# Side chains at the interface of a minibinder and an AMIN-like domain

The starting design was an 87-residue minibinder that lay against the strands and adjoining loops of its target, an AMIN-like domain-containing (lipo)protein from Actinokineospora, possibly just one domain of it.

Target sequence: MTTLTALTAIRVGRHETFDRVVLDFTGPVPQVAHEFTDELISDPSGEIEWLTGSEFIQLTLQPAAAHDDAGNPTFPGPRKFRTRELANVQAVVVDGDFEGVLSVGLGLRVRTSVKVFDLASPNRLVIDVAH

Starting binder: EILKYKKYKDSPVIDVDGEKYSLDKLIKDAKEALEKGRPYLTIELGDYTILYAVDDDEDGEYLSVNVFYKNEDGEDEVEFVTVNIIQ

A model of the two together, with the target as the first chain:
């Protein structure tokens, strides 16, 4: 029986040369793709997701979810939030959680380099956005 | 600013909108949680959600505290502090 990994937290921090966003998971860190985009699109509705930012990163993670079997959110805090204390990342949104595909959007002041990597113990995905 | 790292009665605390938490206790609890496989702990304080964790980077271990709240415009927002853990 394969258990779908679930998002359990979104954490943020500012480092000297980059902003860090951390996504924690109950199980294996999902495969991740990212792309820069001019607008975020909510999944599955296809509607524009309004988020503070001039540039955006759309993260797509699978297999993953952000809800339990009862449909309740698995992570504390809100679906969308402002990150005014970060230097480049202005806001974060969970803009899709549908059929094993988890979507997370980042709003940026400026398009810069991005490093995405996973760590274990605990299982987490790290997104570092240069200032 | 609702989240501060400061001294209170000569002890380091994390202060969330006037509610004070011992730095040493937060670190201890978060480290114990990590040993049990839990990457973070939460505290619900009114409408605030306080999320804290011990993590590390190239500079060493640190306590990360994130506080989620509704700002003056009714939007959700996070404030955060990072406190280096010196061994």
């Amino acid at each position: 029986m394969t258990t779908l990994t679930a998002l359990t937290a979104i954490r943020v921090g500012r480092h000297e040369t980059f902003d860090r966003v951390v996504l924690d998971f109950t199980g294996p860190v999902p495969q991740v793709a990212h792309e820069f985009t001019d607008e975020l699109i909510s999944d599955p509705s296809g509607e524009i997701e309004w988020l503070t930012g001039s540039e955006f990163i759309q993260l797509t993670l699978q297999p993953a979810a952000a809800h339990d079997d009862a449909g309740n959110p698995t992570f504390p805090g809100p679906r969308k939030f402002r990150t005014r204390e970060l230097a480049n990342v202005q806001a974060v949104v969970v803009d899709g959680d549908f059929e094993g595909v988890l979507s997370v959007g980042l709003g940026l002041r400026v398009r810069t380099s991005v490093k995405v990597f996973d760590l274990a113990s605990p299982n987490r995905l790290v997104i570092d956005v240069a200032h | 600013e609702i989240l501060k790292y400061k001294k209170y009665k000569d002890s380091p605390v994390i202060d969330v909108d006037g509610e004070k938490y011992s730095l040493d206790k937060l670190i201890k609890d978060a480290k114990e949680a990590l040993e049990k496989g839990r990457p973070y702990l939460t505290i619900e304080l009114g409408d605030y959600t306080i999320l804290y964790a011990v993590d590390d980077d190239e500079d060493g271990e640190y306590l990360s505290v994130n506080v989620f709240y509704k700002n003056e415009d009714g939007e959700d927002e996070v404030e955060f502090v990072t406190v280096n853990i010196i061994q």

Every structure and binding change described here came from computation, not from experimental observation.

The binder's strand 7 ran beside the target, with Asp76, Val78 and Phe80 making backbone hydrogen bonds to target Arg82 and Glu85. Acidic binder residues paired with target Arg11, Arg82, Arg84 and Arg124. On one flank, binder Leu34, Pro39 and Tyr40 rested on a patch including target Thr8, Ala9, Asp24 and Pro122.

All changes were in the binder. Each mutant was built on and compared with the reference, the best design up to that point.

## Along the target strand from Ile10 to Arg14

With p.Asn66Gln, predicted binding was essentially unchanged. Asn66, on binder strand 6, hydrogen-bonded to the backbone of target Val12. The longer glutamine kept that bond, added one to the backbone of target Ile10 and touched target Arg11. Binder Ala53 and Val78 lost packing contacts, perhaps offsetting the gain. The starting design remained the reference.

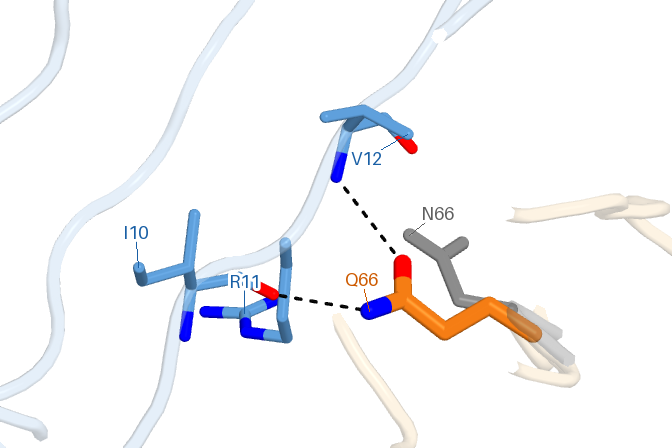
Close-up of p.Asn66Gln, with the old side chain gray, the new one orange, and target Ile10, Arg11 and Val12 blue. Only one of the repeated predictions is pictured each time, with dashes for its possible hydrogen bonds; the text counts only contacts that most of the models share.

The p.Thr82Leu mutant was expected to be a stronger binder. Thr82, on strand 7, had made no lasting contact, whereas leucine lay against target Gly13 and His15. Glycine has no side chain, so a longer nonpolar group could plausibly cover the exposed backbone there. This mutant became the reference.

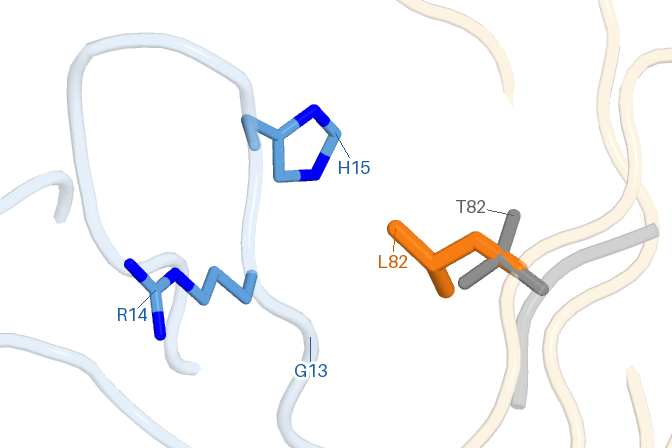
The p.Thr82Leu change beside target Gly13, Arg14 and His15.

## Strand 7 and the surrounding contacts

For p.Tyr40Glu/p.Phe68Tyr/p.Asp76Lys, predicted binding was far weaker. Binder Tyr40 had covered target Thr8, Ala9 and Asp24, while Phe68 and Asp76 had rested on target Pro78 and Phe81. No reliable arrangement of the complex emerged, so the new contacts were unknown. Glutamate near target Asp24 or lysine near target Arg82 might have been repelled, but neither was tested alone.

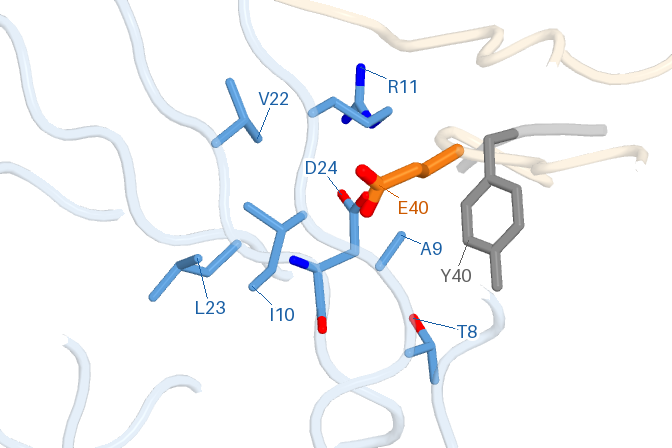
The p.Tyr40Glu change, laid onto the reference pose, near target Thr8, Ala9 and Asp24.

The combination p.Glu77Arg/p.Phe80Val/p.Leu82Met was expected to be a weaker binder. Arg77 replaced a salt bridge to target Arg84 with a positive charge close to both that residue and target Arg82. Val80 kept the backbone bond to target Glu85, but of the broad surface under Phe80 it covered only target Val12. Met82 retained leucine's contacts and added target Arg14. Repulsion and lost packing were both plausible causes.

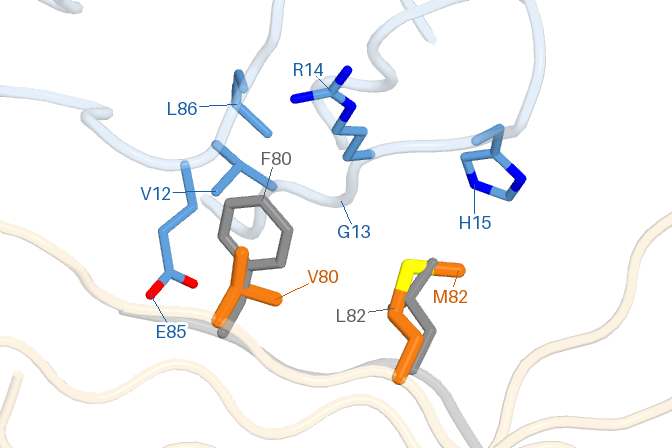
The p.Phe80Val and p.Leu82Met changes with target Val12 to His15, Glu85 and Leu86.

Predicted binding was also weaker with p.Leu82Val. Valine only grazed target Gly13 and Arg14, and no longer lay against target His15. Like the original threonine, it is short and branches close to the backbone, which suggested that this position needed more reach.

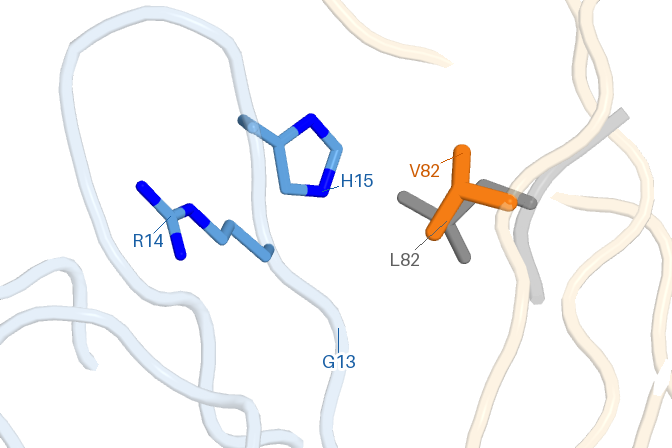
The p.Leu82Val change opposite target Gly13, Arg14 and His15.

Next, p.Glu72Lys/p.Glu77Asp/p.Leu82Glu gave weaker predicted binding. Binder loop residue Glu72 had paired with target Arg84, and lysine found no steady partner, although Asp77 preserved its own salt bridge to that arginine. Glu82 only brushed the surface leucine had covered, and binder Asp57 and Tyr62 lost hold of target His15. Loosening around the histidine may have contributed.

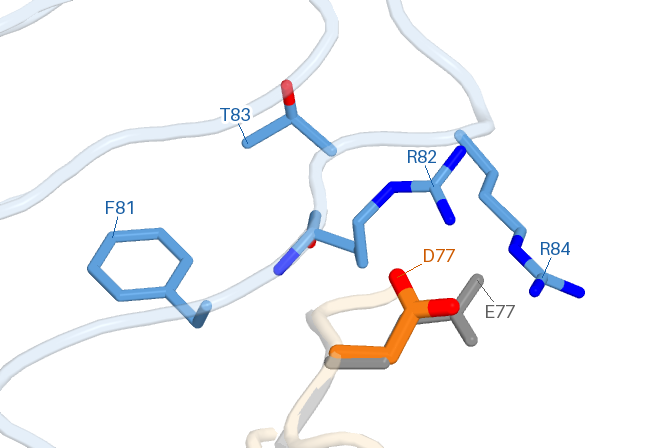
The p.Glu77Asp change alongside target Phe81, Arg82, Thr83 and Arg84.

The p.Asp55Ser/p.Tyr62Arg/p.Leu82Phe mutant was expected to be a much weaker binder. Serine, on strand 5, gave up the salt bridge from Asp55 to target Arg11. Arg62 lost tyrosine's packing on target His15 and brought a like charge near target Arg20, while Phe82 still covered target Gly13 and His15. Binder Asp57 and Glu58 formed new salt bridges to target Arg20, apparently without compensating. No single change could be blamed.

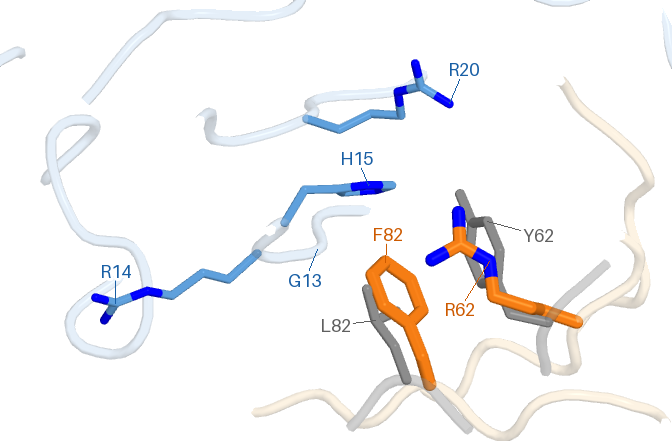
The p.Leu82Phe and p.Tyr62Arg changes with target Gly13, Arg14, His15 and Arg20.

## Around target Phe81, Arg82 and Arg84

The single change p.Glu72Gln left predicted binding about the same, and the reference was kept. Neutral glutamine lost the salt bridge to target Arg84, but binder Glu75 formed one instead. With several acidic residues nearby, this particular pairing seemed replaceable.

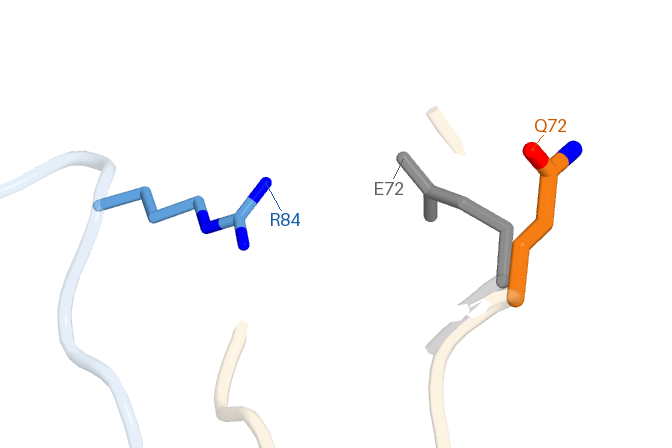
The p.Glu72Gln change and target Arg84.

With p.Glu75Pro, predicted binding became far weaker. Glu75, on strand 7, had formed a salt bridge with target Arg82. Proline touched target Trp50, Lys80 and Arg82 but offered no charge, and binder Glu77 and Val78 lost some packing. Proline also restricts the backbone and lacks an amide hydrogen, so it may have distorted the strand as well as removing the ion pair.

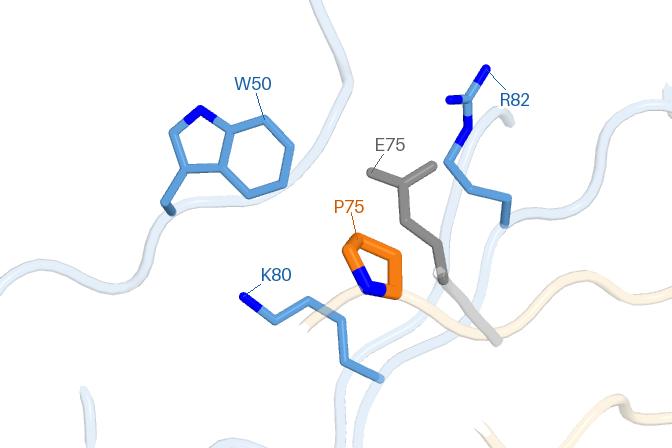
The p.Glu75Pro change near target Trp50, Lys80 and Arg82.

A weaker binder was expected from p.Asp56Lys/p.Tyr62Phe/p.Glu75Gly. Lys56 lost aspartate's salt bridge to target Arg124 and scarcely reached target Arg20. Phe62 did not maintain tyrosine's contact with target His15, and Gly75 had no side chain to pair with target Arg82. Each change removed an interaction, so their shares could not be separated.

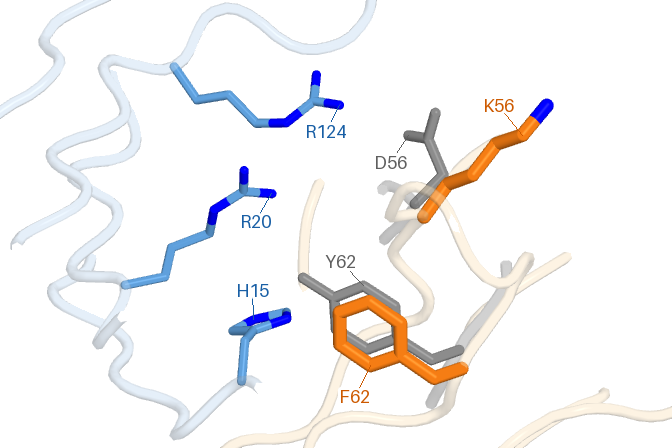
The p.Asp56Lys and p.Tyr62Phe changes with target His15, Arg20 and Arg124.

Predicted binding hardly moved with p.Phe68Ser, and the change was not carried forward. The ring of Phe68, on strand 6, had rested on target Pro78 and Phe81, whereas serine only skimmed the proline. The contacts did not explain why losing so much nonpolar surface was tolerated.

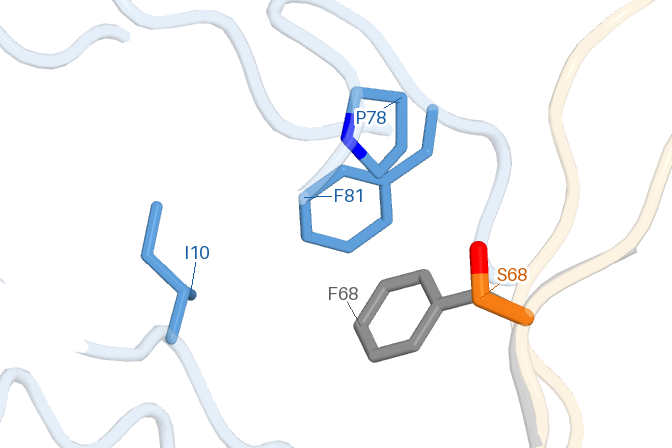
The p.Phe68Ser change near target Ile10, Pro78 and Phe81.

The p.Glu75Trp/p.Asp76Arg/p.Phe80Arg mutant was expected to be a far weaker binder. It removed the salt bridge from Glu75 to target Arg82 and altered Asp76 and Phe80, both of which hydrogen-bonded to the target through their backbones. The complex could not be modelled with confidence. Exchanging acids for bulky and positive groups probably suited this arginine-rich surface poorly.

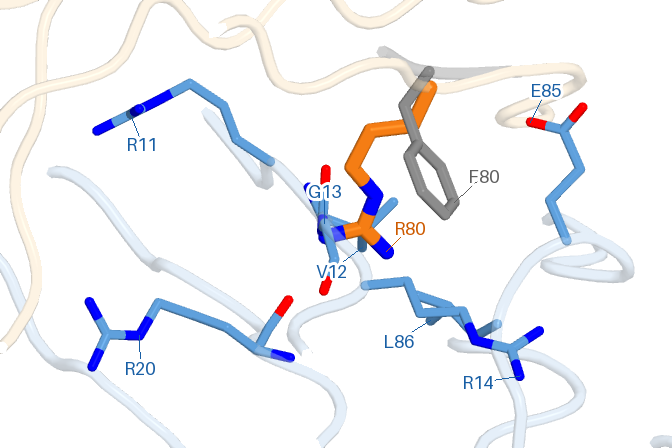
The p.Phe80Arg change, laid onto the reference pose, with target Arg11 to Arg14, Arg20, Glu85 and Leu86.

## The His15 region and the Pro122 flank

For p.Leu82Tyr, predicted binding was weaker. Tyrosine covered target Gly13 and His15, as leucine had, and added a hydrogen bond to the histidine. However, binder Asp57 and Tyr62 lost their contacts with that histidine, and binder Asp56 lost its salt bridge to target Arg124. The large ring may have gained its bond at its neighbours' expense.

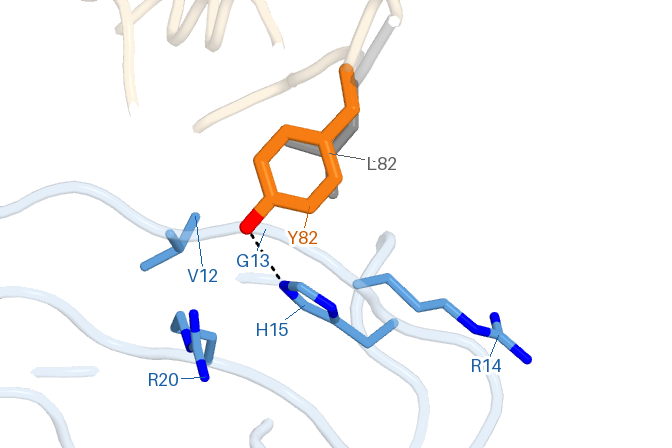
The p.Leu82Tyr change beside target Val12 to His15 and Arg20.

The p.Leu34Phe/p.Tyr40Phe/p.Phe80Glu mutant was expected to be a stronger binder. Phe34, on helix 1, kept leucine's contact with target Pro122 and extended to target Arg124. Phe40 retained tyrosine's packing but lost its hydrogen bond to the backbone of target Thr8. Glu80 still lay on target Val12, Gly13 and Leu86 and gained a hydrogen bond to the backbone of target Arg14, despite approaching the like-charged target Glu85. The added packing or the new bond could have helped, but no change was isolated. All three were carried into the new reference.

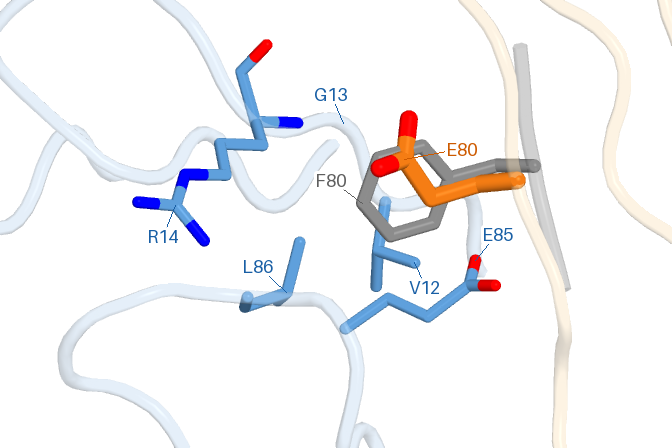
The p.Phe80Glu change among target Val12, Gly13, Arg14, Glu85 and Leu86.

Predicted binding was much weaker for p.Gly37Ser/p.Ala53Ser/p.Leu82Tyr. In the reference, binder Gly37 lightly touched target Pro122, Ala53 sat against target Arg11, and Leu82 covered target Gly13 and His15. The mutant had no dependable placement on the target. Tyr82 had already been unfavorable alone, but the roles of the serines remained unresolved.

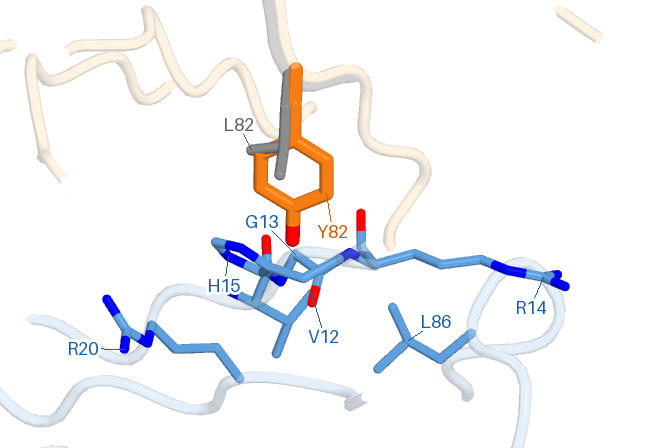
The p.Leu82Tyr change, laid onto the reference pose, near target Val12 to His15, Arg20 and Leu86.

With p.Pro39Glu/p.Leu51Trp/p.Asn66His, the design was expected to be a far weaker binder. Glu39 hydrogen-bonded to target Thr8 but lost proline's contact with target Pro122 and sat near the acidic target Asp24. Trp51 met target Ala9, Pro76 and Gly77, whereas leucine had touched target Arg11. His66 preserved the bond to the backbone of target Val12. Binder Phe34 and Phe40 both lost contacts, suggesting that repulsion or added bulk had disturbed this flank.

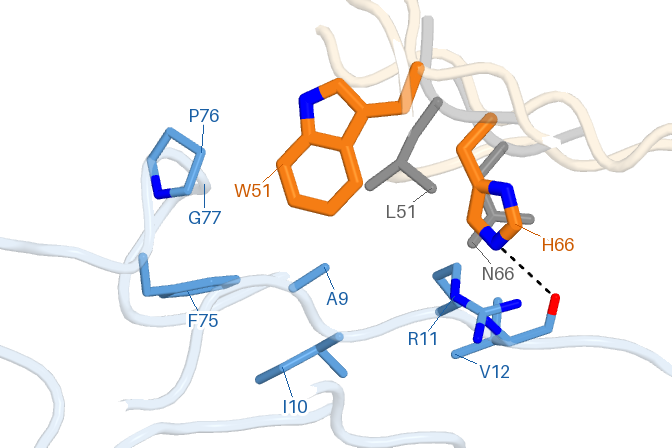
The p.Leu51Trp and p.Asn66His changes with target Ala9 to Val12 and Phe75 to Gly77.

## The interface as a whole

The best design carried p.Leu34Phe/p.Tyr40Phe/p.Phe80Glu/p.Thr82Leu. Its interface was modelled with confidence, and its predicted binding was far stronger than that of the starting design.

Final binder: EILKYKKYKDSPVIDVDGEKYSLDKLIKDAKEAFEKGRPFLTIELGDYTILYAVDDDEDGEYLSVNVFYKNEDGEDEVEEVLVNIIQ

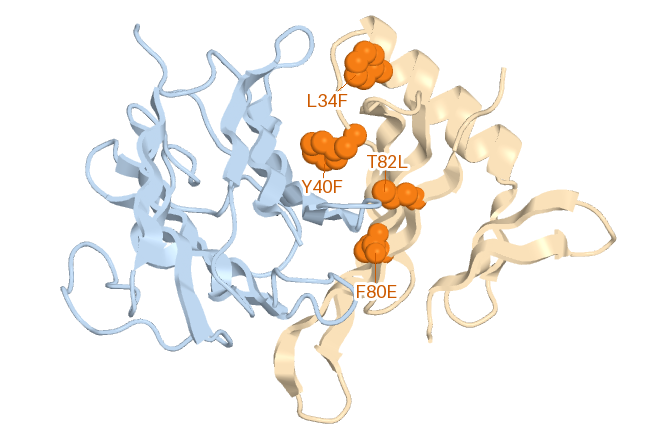
The whole final complex, with the target pale blue, the binder pale orange, and side chains that differ from the start as orange spheres.

The predictions favored a binder that kept strand 7 hydrogen-bonded to the target through the backbones of positions 76, 78 and 80. The clearest side-chain preference was for leucine at binder position 82, over target Gly13 and His15: threonine and valine appeared too short, and tyrosine too bulky. Glutamate at 80 and phenylalanine at 34 and 40 were favored as a set, with the rings and binder Pro39 covering the flank from target Thr8 to Pro122.

Facing the target's arginines, the best design retained acids at binder positions 55, 75 and 77, while Asp57 and Tyr62 held target His15. Position 66 accepted either asparagine or glutamine against the target backbone, and neither the ring at 68 nor the charge at 72 appeared essential.

The predictions argued against proline at binder position 75. Less directly, because the evidence came from combined changes, they also argued against positive side chains near the target's arginines and acidic ones at binder positions 39 and 40, beside target Asp24.